# Tuning a minibinder against 2-methylcitrate dehydratase

A surface that mixes charged and greasy side chains poses a double problem: a binder must cover the nonpolar patches without stranding the charges beside them. This site, on 2-methylcitrate dehydratase from an Acidimicrobiaceae bacterium, was such a surface, formed by helices and an extended segment near the N-terminus. A 94-residue minibinder faced it mainly with β-strands.

Target sequence: MNEAIPVQPREIVDLVYRVARVDGLDHGDADLVARWVACEEMAGRSRLDEAVHAPAGLLGAARTADRRGETDPSTADGYRHATQHGLPIAPAQFSALYHSSKMFLVAETTLDEVER

Starting binder: DRIYVLQITEKGNIKLDRFELDEDEQTIERDVSGVTAFRLSVGGTSVWIELDGDNADVTVFKDDARVDITGVTAERRDDGSWNIRVSLRRRHAD

Modelled complex:
């Protein structure tokens, strides 16, 4: 349908991390979800829609994968191929991820500044 | 090697251009307005240019790429638009 764009695994980690922080996950949880989502994308299992809408809901699966040592994209099968050719991502899905990630600084500042 | 140029507006609208890298060395130039992100990818490398008022933040993602990004400039113009240049060099594997 729409032509996919090639996206690097590290781009996915960066964007999902930001999105998870906007959703309120702390650094460790956000980093874990982001790395796991990138691993899942390389395995052909896209979690990007879930990451955009409810990244906290991914923590359980990410923690299970972490206990198996399966949350490091750079050591996962297919990493070299993905860095050379990119992972095919729909442009609309990518834009949604980017825009969710952009709210990171604004949302965090607003919430922290006036909470009672 | 196919070059993808993605522009994302402040409202989330997308403009995607794609074309072939025709030379061993090539500079891609675009004038953009109302854009919050400019992304170029080719041959296992990508560059993000995030535009925020007076600032342009550049991040390069590359690992074992077939094409190098040899230069990135983003110049803000008086009218608030940006001139973006990305210089590329194909590695000799081609």
């Amino acid at each position: 349908m729409n032509e996919a764009i090639p996206v690097q695994p590290r781009e996915i980690v960066d964007l999902v991390y930001r999105v998870a922080r906007v959703d309120g996950l702390d650094h460790g949880d956000a980093d874990l979800v982001a790395r796991w989502v990138a691993c899942e994308e390389m395995a052909g299992r896209s979690r990007l829609d879930e990451a955009v809408h409810a990244p906290a809901g991914l923590l359980g699966a990410a923690r299970t994968a972490d206990r198996r040592g399966e949350t490091d994209p750079s050591t996962a099968d297919g990493y070299r191929h993905a860095t050379q050719h990119g992972l095919p991502i729909a442009p609309a899905q990518f834009s949604a991820l980017y825009h969710s990630s952009k709210m990171f600084l604004v949302a965090e500042t607003t919430l922290d500044e006036v909470e009672r | 090697d196919r070059i993808y140029v993605l522009q994302i507006t402040e409202k989330g609208n997308i403009k995607l251009d794609r074309f072939e890298l025709d030379e061993d060395e090539q500079t891609i130039e675009r004038d953009v307005s109302g854009v919050t992100a400019f992304r170029l990818s080719v041959g296992g490398t990508s560059v993000w240019i995030e535009l925020d008022g007076d600032n342009a933040d550049v991040t390069v993602f590359k690992d074992d790429a077939r094409v190098d990004i040899t230069g990135v400039t983003a110049e803000r113009r008086d009218d608030g638009s940006w001139n973006i240049r990305v210089s590329l060099r194909r590695r000799h594997a081609d």

All structures and binding changes here were computed by modelling each variant, not measured. Each variant was built on and compared with the reference, the best design up to that point. Substitutions are always in the binder, and target residues are labelled as such.

## F61E

F61, in binder strand 6, packed against target R10, E11 and D14. F61E appeared to impair predicted binding. The glutamate only grazed target R10 and E11, so the likely cost was the broad packing surface of the ring.

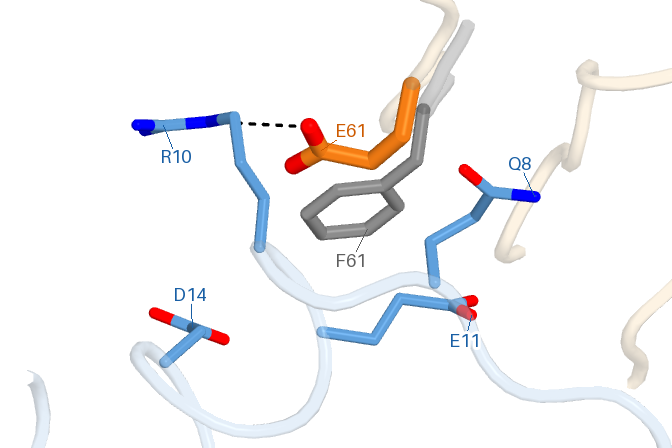
F61E beside target Q8, R10, E11 and D14, with the old side chain gray, the new one orange and target residues blue. Dashes in these pictures mark polar contacts in a single prediction; the discussion ignores those that don't recur across predictions.

## S46A and D57L

S46, in strand 5, hydrogen-bonded to target E11, while D57, in strand 6, had no stable contact. Where both substitutions were made, predicted affinity climbed sharply, and this variant became the reference.

A46 only brushed target E11, and L57 made no lasting contact. Nearby, binder W48 gained packing on target E11 and D14 but lost it on target Y98. The serine's hydrogen bond was evidently dispensable, though neither substitution could be credited alone.

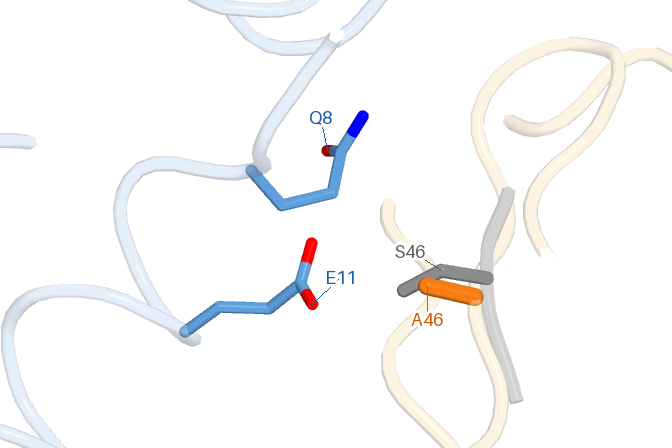
S46A with target Q8 and E11.

## I8F and R18Q

I8, in strand 1, packed on target F94, S95 and Y98, and binder R18, in strand 2, lightly touched target E3. Following I8F and R18Q, the target was predicted to be bound about as well as by the reference, which stayed in place.

F8 traded target S95 for H99, and Q18 hydrogen-bonded to target E3. Packing on target I5 by binder Y4 and L16 disappeared, so gains and losses may have cancelled.

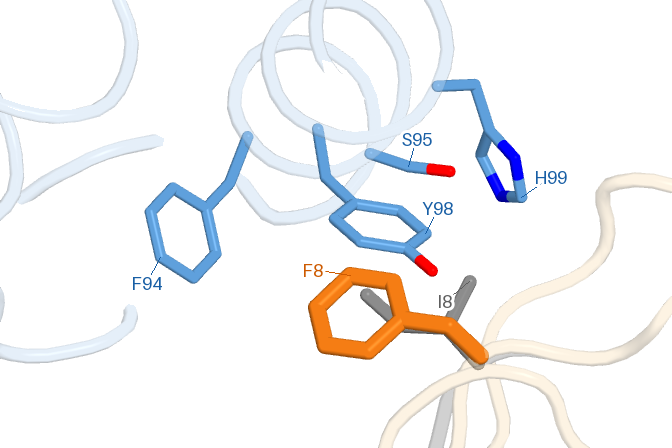
I8F with target F94, S95, Y98 and H99.

## F61T

This variant replaced the ring that lay across target R10, E11 and D14 with a small, branched side chain. Modelled engagement of the target waned greatly. Threonine packed only on target R10 and, like glutamate, probably covered too little of the helix.

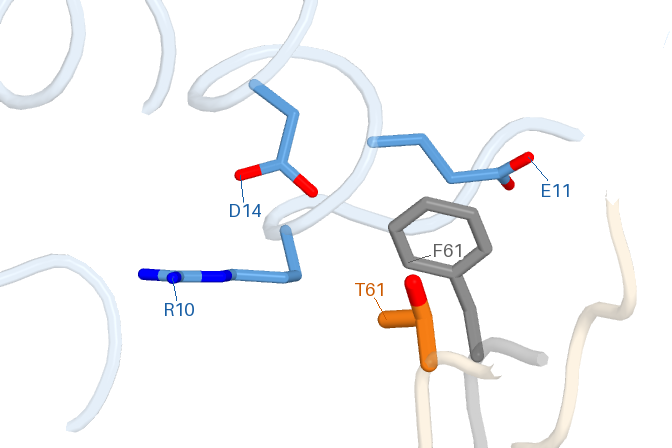
F61T with target R10, E11 and D14.

## L6I and E10L

L6, in strand 1, packed on target F94, and loop residue E10 just reached target H99. The pair appeared to impair predicted binding severely.

I6 contacted target I5 instead of F94, and L10 had no steady partner. Branching closer to the backbone may have drawn position 6 off the aromatic ring, but E10L could also have contributed.

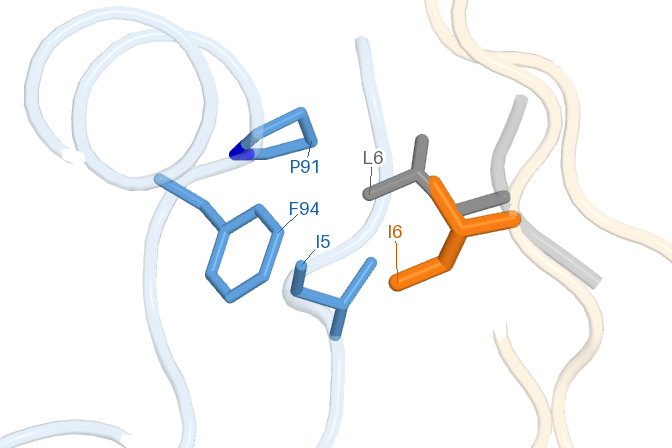
L6I with target I5, P91 and F94.

## R39E and D63E

R39, in strand 4, formed a salt bridge with target E11, hydrogen-bonded to the backbone of target P6 and packed on target F94. Loop residue D63 hydrogen-bonded to target Y79 and packed on target Y79 and T83. With R39E and D63E, computed affinity fell steeply.

E39 put a negative charge beside target E11, a plausible source of repulsion. A new salt bridge from E63 to target R10 did not rescue the pair.

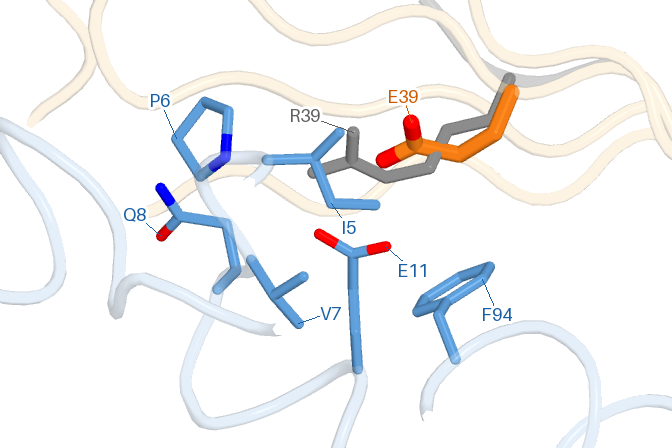
R39E with target I5, P6, V7, Q8, E11 and F94.

## W48K

W48, in strand 5, hydrogen-bonded to target E11 and packed on target E11, D14, L15, R18 and F94. Following W48K, the target was predicted to be bound less well than by the reference.

Lysine formed a salt bridge with target D14 but sat near the like charge of target R18. An ion pair was probably a poor exchange for an indole, which offers both a wide face and a hydrogen-bond donor.

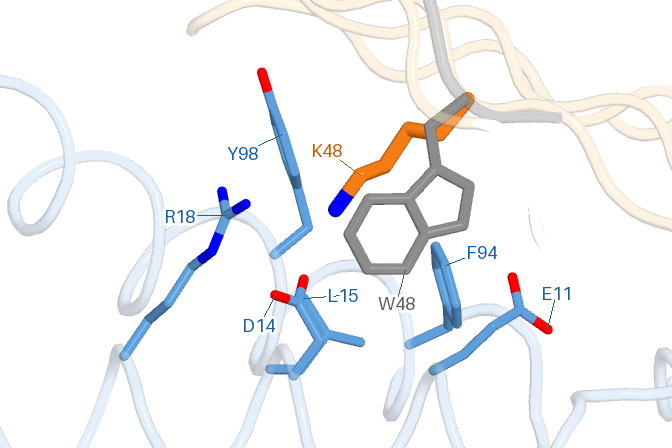
W48K with target E11, D14, L15, R18, F94 and Y98.

## Y4R

Y4, in strand 1, rested on target I5 and P6. Predicted engagement by the Y4R variant dropped markedly. Arginine kept only the proline contact, and binder L16 also lost target I5. This nonpolar stretch seemed to suit a ring better than a flexible, charged chain.

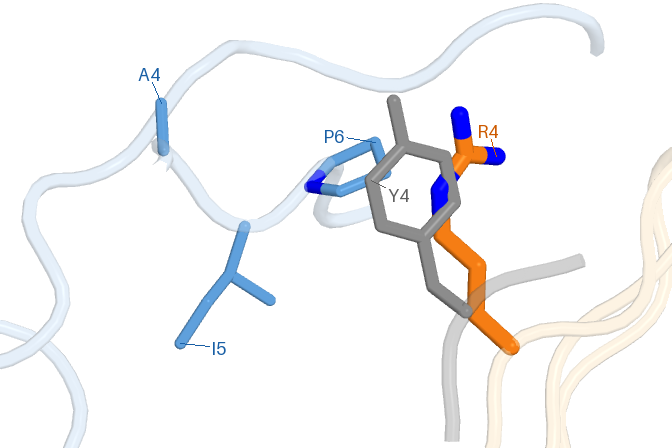
Y4R with target A4, I5 and P6.

## L16A and R66G

L16, in strand 2, packed on target I5, and loop residue R66 hydrogen-bonded to the backbone of target Q84. These substitutions appeared to weaken modelled binding greatly.

A16 touched target M1 instead, and G66 had no stable contact. Both truncations removed an interaction, so either could have been responsible.

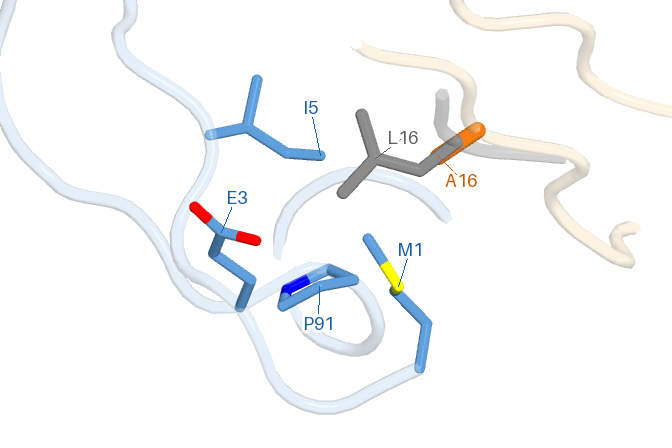
L16A with target M1, E3, I5 and P91.

## F61H and D63M

F61 covered target R10, E11 and D14, while D63 lay against target Y79 and T83 and hydrogen-bonded to the tyrosine. Where F61H and D63M were combined, predicted affinity slipped a long way.

H61 packed only on target E11, and M63 kept the packing but lost the hydrogen bond. A smaller, more polar ring may not stand in for phenylalanine, although the two effects were not separated.

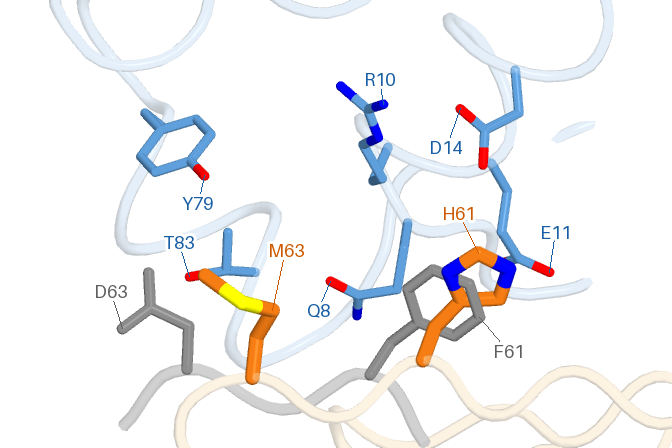
F61H and D63M with target Q8, R10, E11, D14, Y79 and T83.

## R39G and R66H

R39 linked target P6, E11 and F94, and R66 reached the backbone of target Q84. Following R39G and R66H, the target was predicted to be bound far worse than by the reference.

The binder could not be placed with confidence, so no new contacts could be read. Losing the interactions of R39 was a plausible cause, as was putting a flexible glycine in a strand, but R66H could not be excluded.

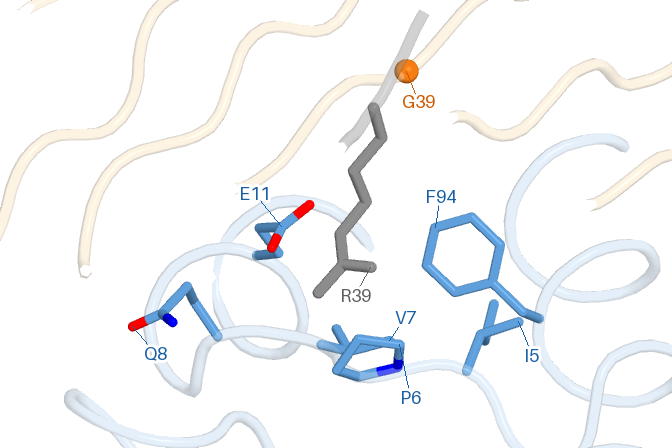
R39G with target I5, P6, V7, Q8, E11 and F94.

## T36H and F61M

T36, in strand 4, made a backbone hydrogen bond with target Y98, and F61 spanned target R10, E11 and D14. Computed engagement by this variant waned substantially.

H36 only skimmed target Y98 and H99, while M61 kept target E11 and D14 but missed R10. Incomplete coverage at position 61 again fitted the result, though the lost hydrogen bond may have mattered too.

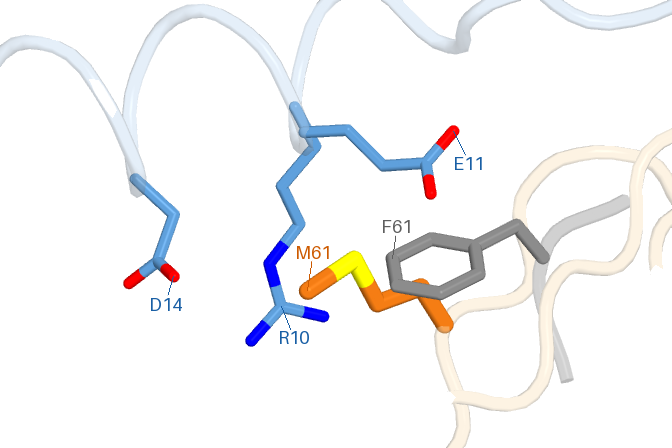
F61M with target R10, E11 and D14.

## I14V

I14, in strand 2, packed on target P91. I14V appeared to improve predicted binding and was carried into the new reference.

Valine kept the proline contact, while binder E10 gained a salt bridge with target K102 and binder T36 a hydrogen bond with target Y98. Removing one methyl group may have let this edge of the sheet settle more favorably.

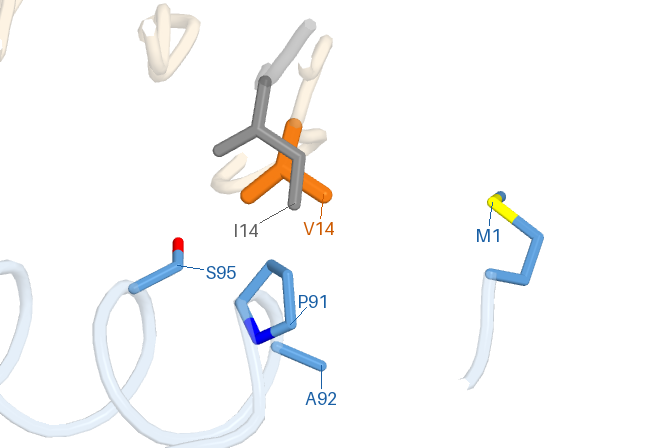
I14V with target M1, P91, A92 and S95.

## L16Q and D64F

L16 packed on target E3 and I5. Loop residue D64 formed a salt bridge with target R80 and a hydrogen bond with target Q84. With L16Q and D64F, modelled affinity slipped, and neither was kept from this variant.

Q16 made only glancing contacts from target E3 to P6, whereas F64 packed on target Y79, R80, T83 and Q84. Weaker nonpolar contact at position 16 may have outweighed that packing, and binder E10 also lost its salt bridge.

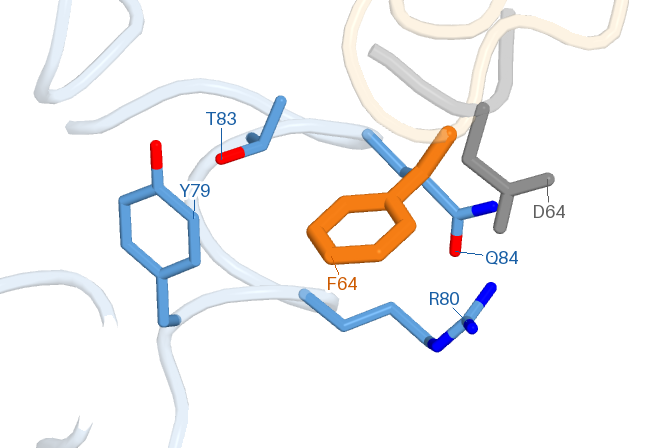
D64F with target Y79, R80, T83 and Q84.

## D52I and L57V

D52, in strand 5, lay just within reach of target V106 and T109, and L57 brushed target L105. Following D52I and L57V, the target was expected to be bound about as well as before, so the reference stood.

I52 packed on target L105, V57 had no steady contact, and binder T36 lost its hydrogen bonds to target Y98. The exchange seemed to bring little net benefit.

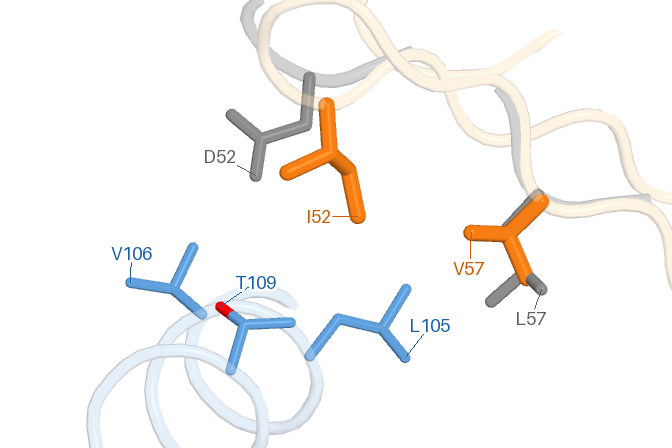
D52I and L57V with target L105, V106 and T109.

## D63E and D64F

D63 hydrogen-bonded to target Y79 and packed on target T83, while D64 paired with target R80 and Q84. Predicted engagement by the D63E and D64F variant intensified, and it became the reference.

E63 kept the hydrogen bond and packed on target Y79. F64 gave up the salt bridge but lay against target Y79, R80, T83 and Q84, with a backbone hydrogen bond to the last. Binder G44 and F61 also gained backbone hydrogen bonds with target Q8.

Broader packing plausibly repaid the lost ion pair. Each substitution had earlier appeared in a poorer variant, which pointed suspicion at their partners there, R39E and L16Q, although neither D63E nor D64F was tested alone.

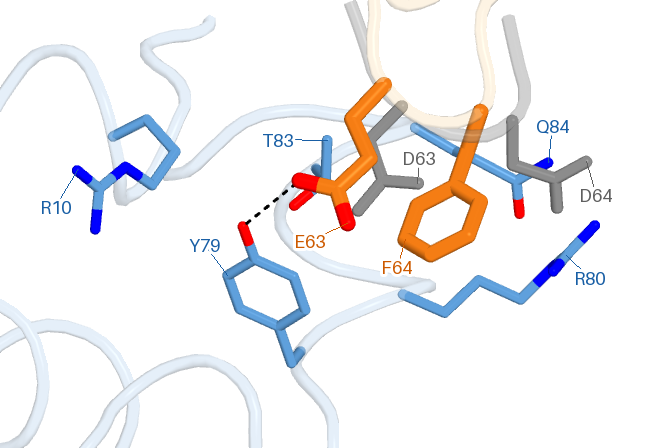
D63E and D64F with target R10, Y79, R80, T83 and Q84.

## The resulting design

The best design carried I14V, S46A, D57L, D63E and D64F. It was predicted to bind far better than the starting binder, with a confidently modelled interface.

Final binder: DRIYVLQITEKGNVKLDRFELDEDEQTIERDVSGVTAFRLSVGGTAVWIELDGDNALVTVFKEFARVDITGVTAERRDDGSWNIRVSLRRRHAD

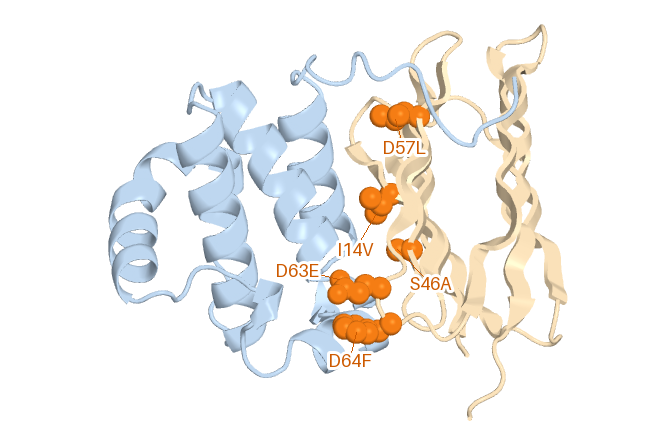
The final complex, with the target pale blue, the binder pale orange and side chains that differ from the start as orange spheres.

## What the target wants

The predictions favored large aromatic side chains at three binder positions: phenylalanine at 61 across target R10, E11 and D14, tryptophan at 48 between target E11, L15 and F94, and tyrosine at 4 on target I5 and P6. Paired substitutions also supported, less directly, arginine at 39 opposite target E11 and leucines at 6 and 16 against target F94 and I5.

Around this core, they favored valine at 14 on target P91, alanine at 46 together with leucine at 57, and glutamate at 63 together with phenylalanine at 64 along target Y79 to Q84. They argued against putting an acid at 39, trimming or adding polarity at 16, and exchanging the core rings for smaller or charged residues, even where the target's surface was itself charged.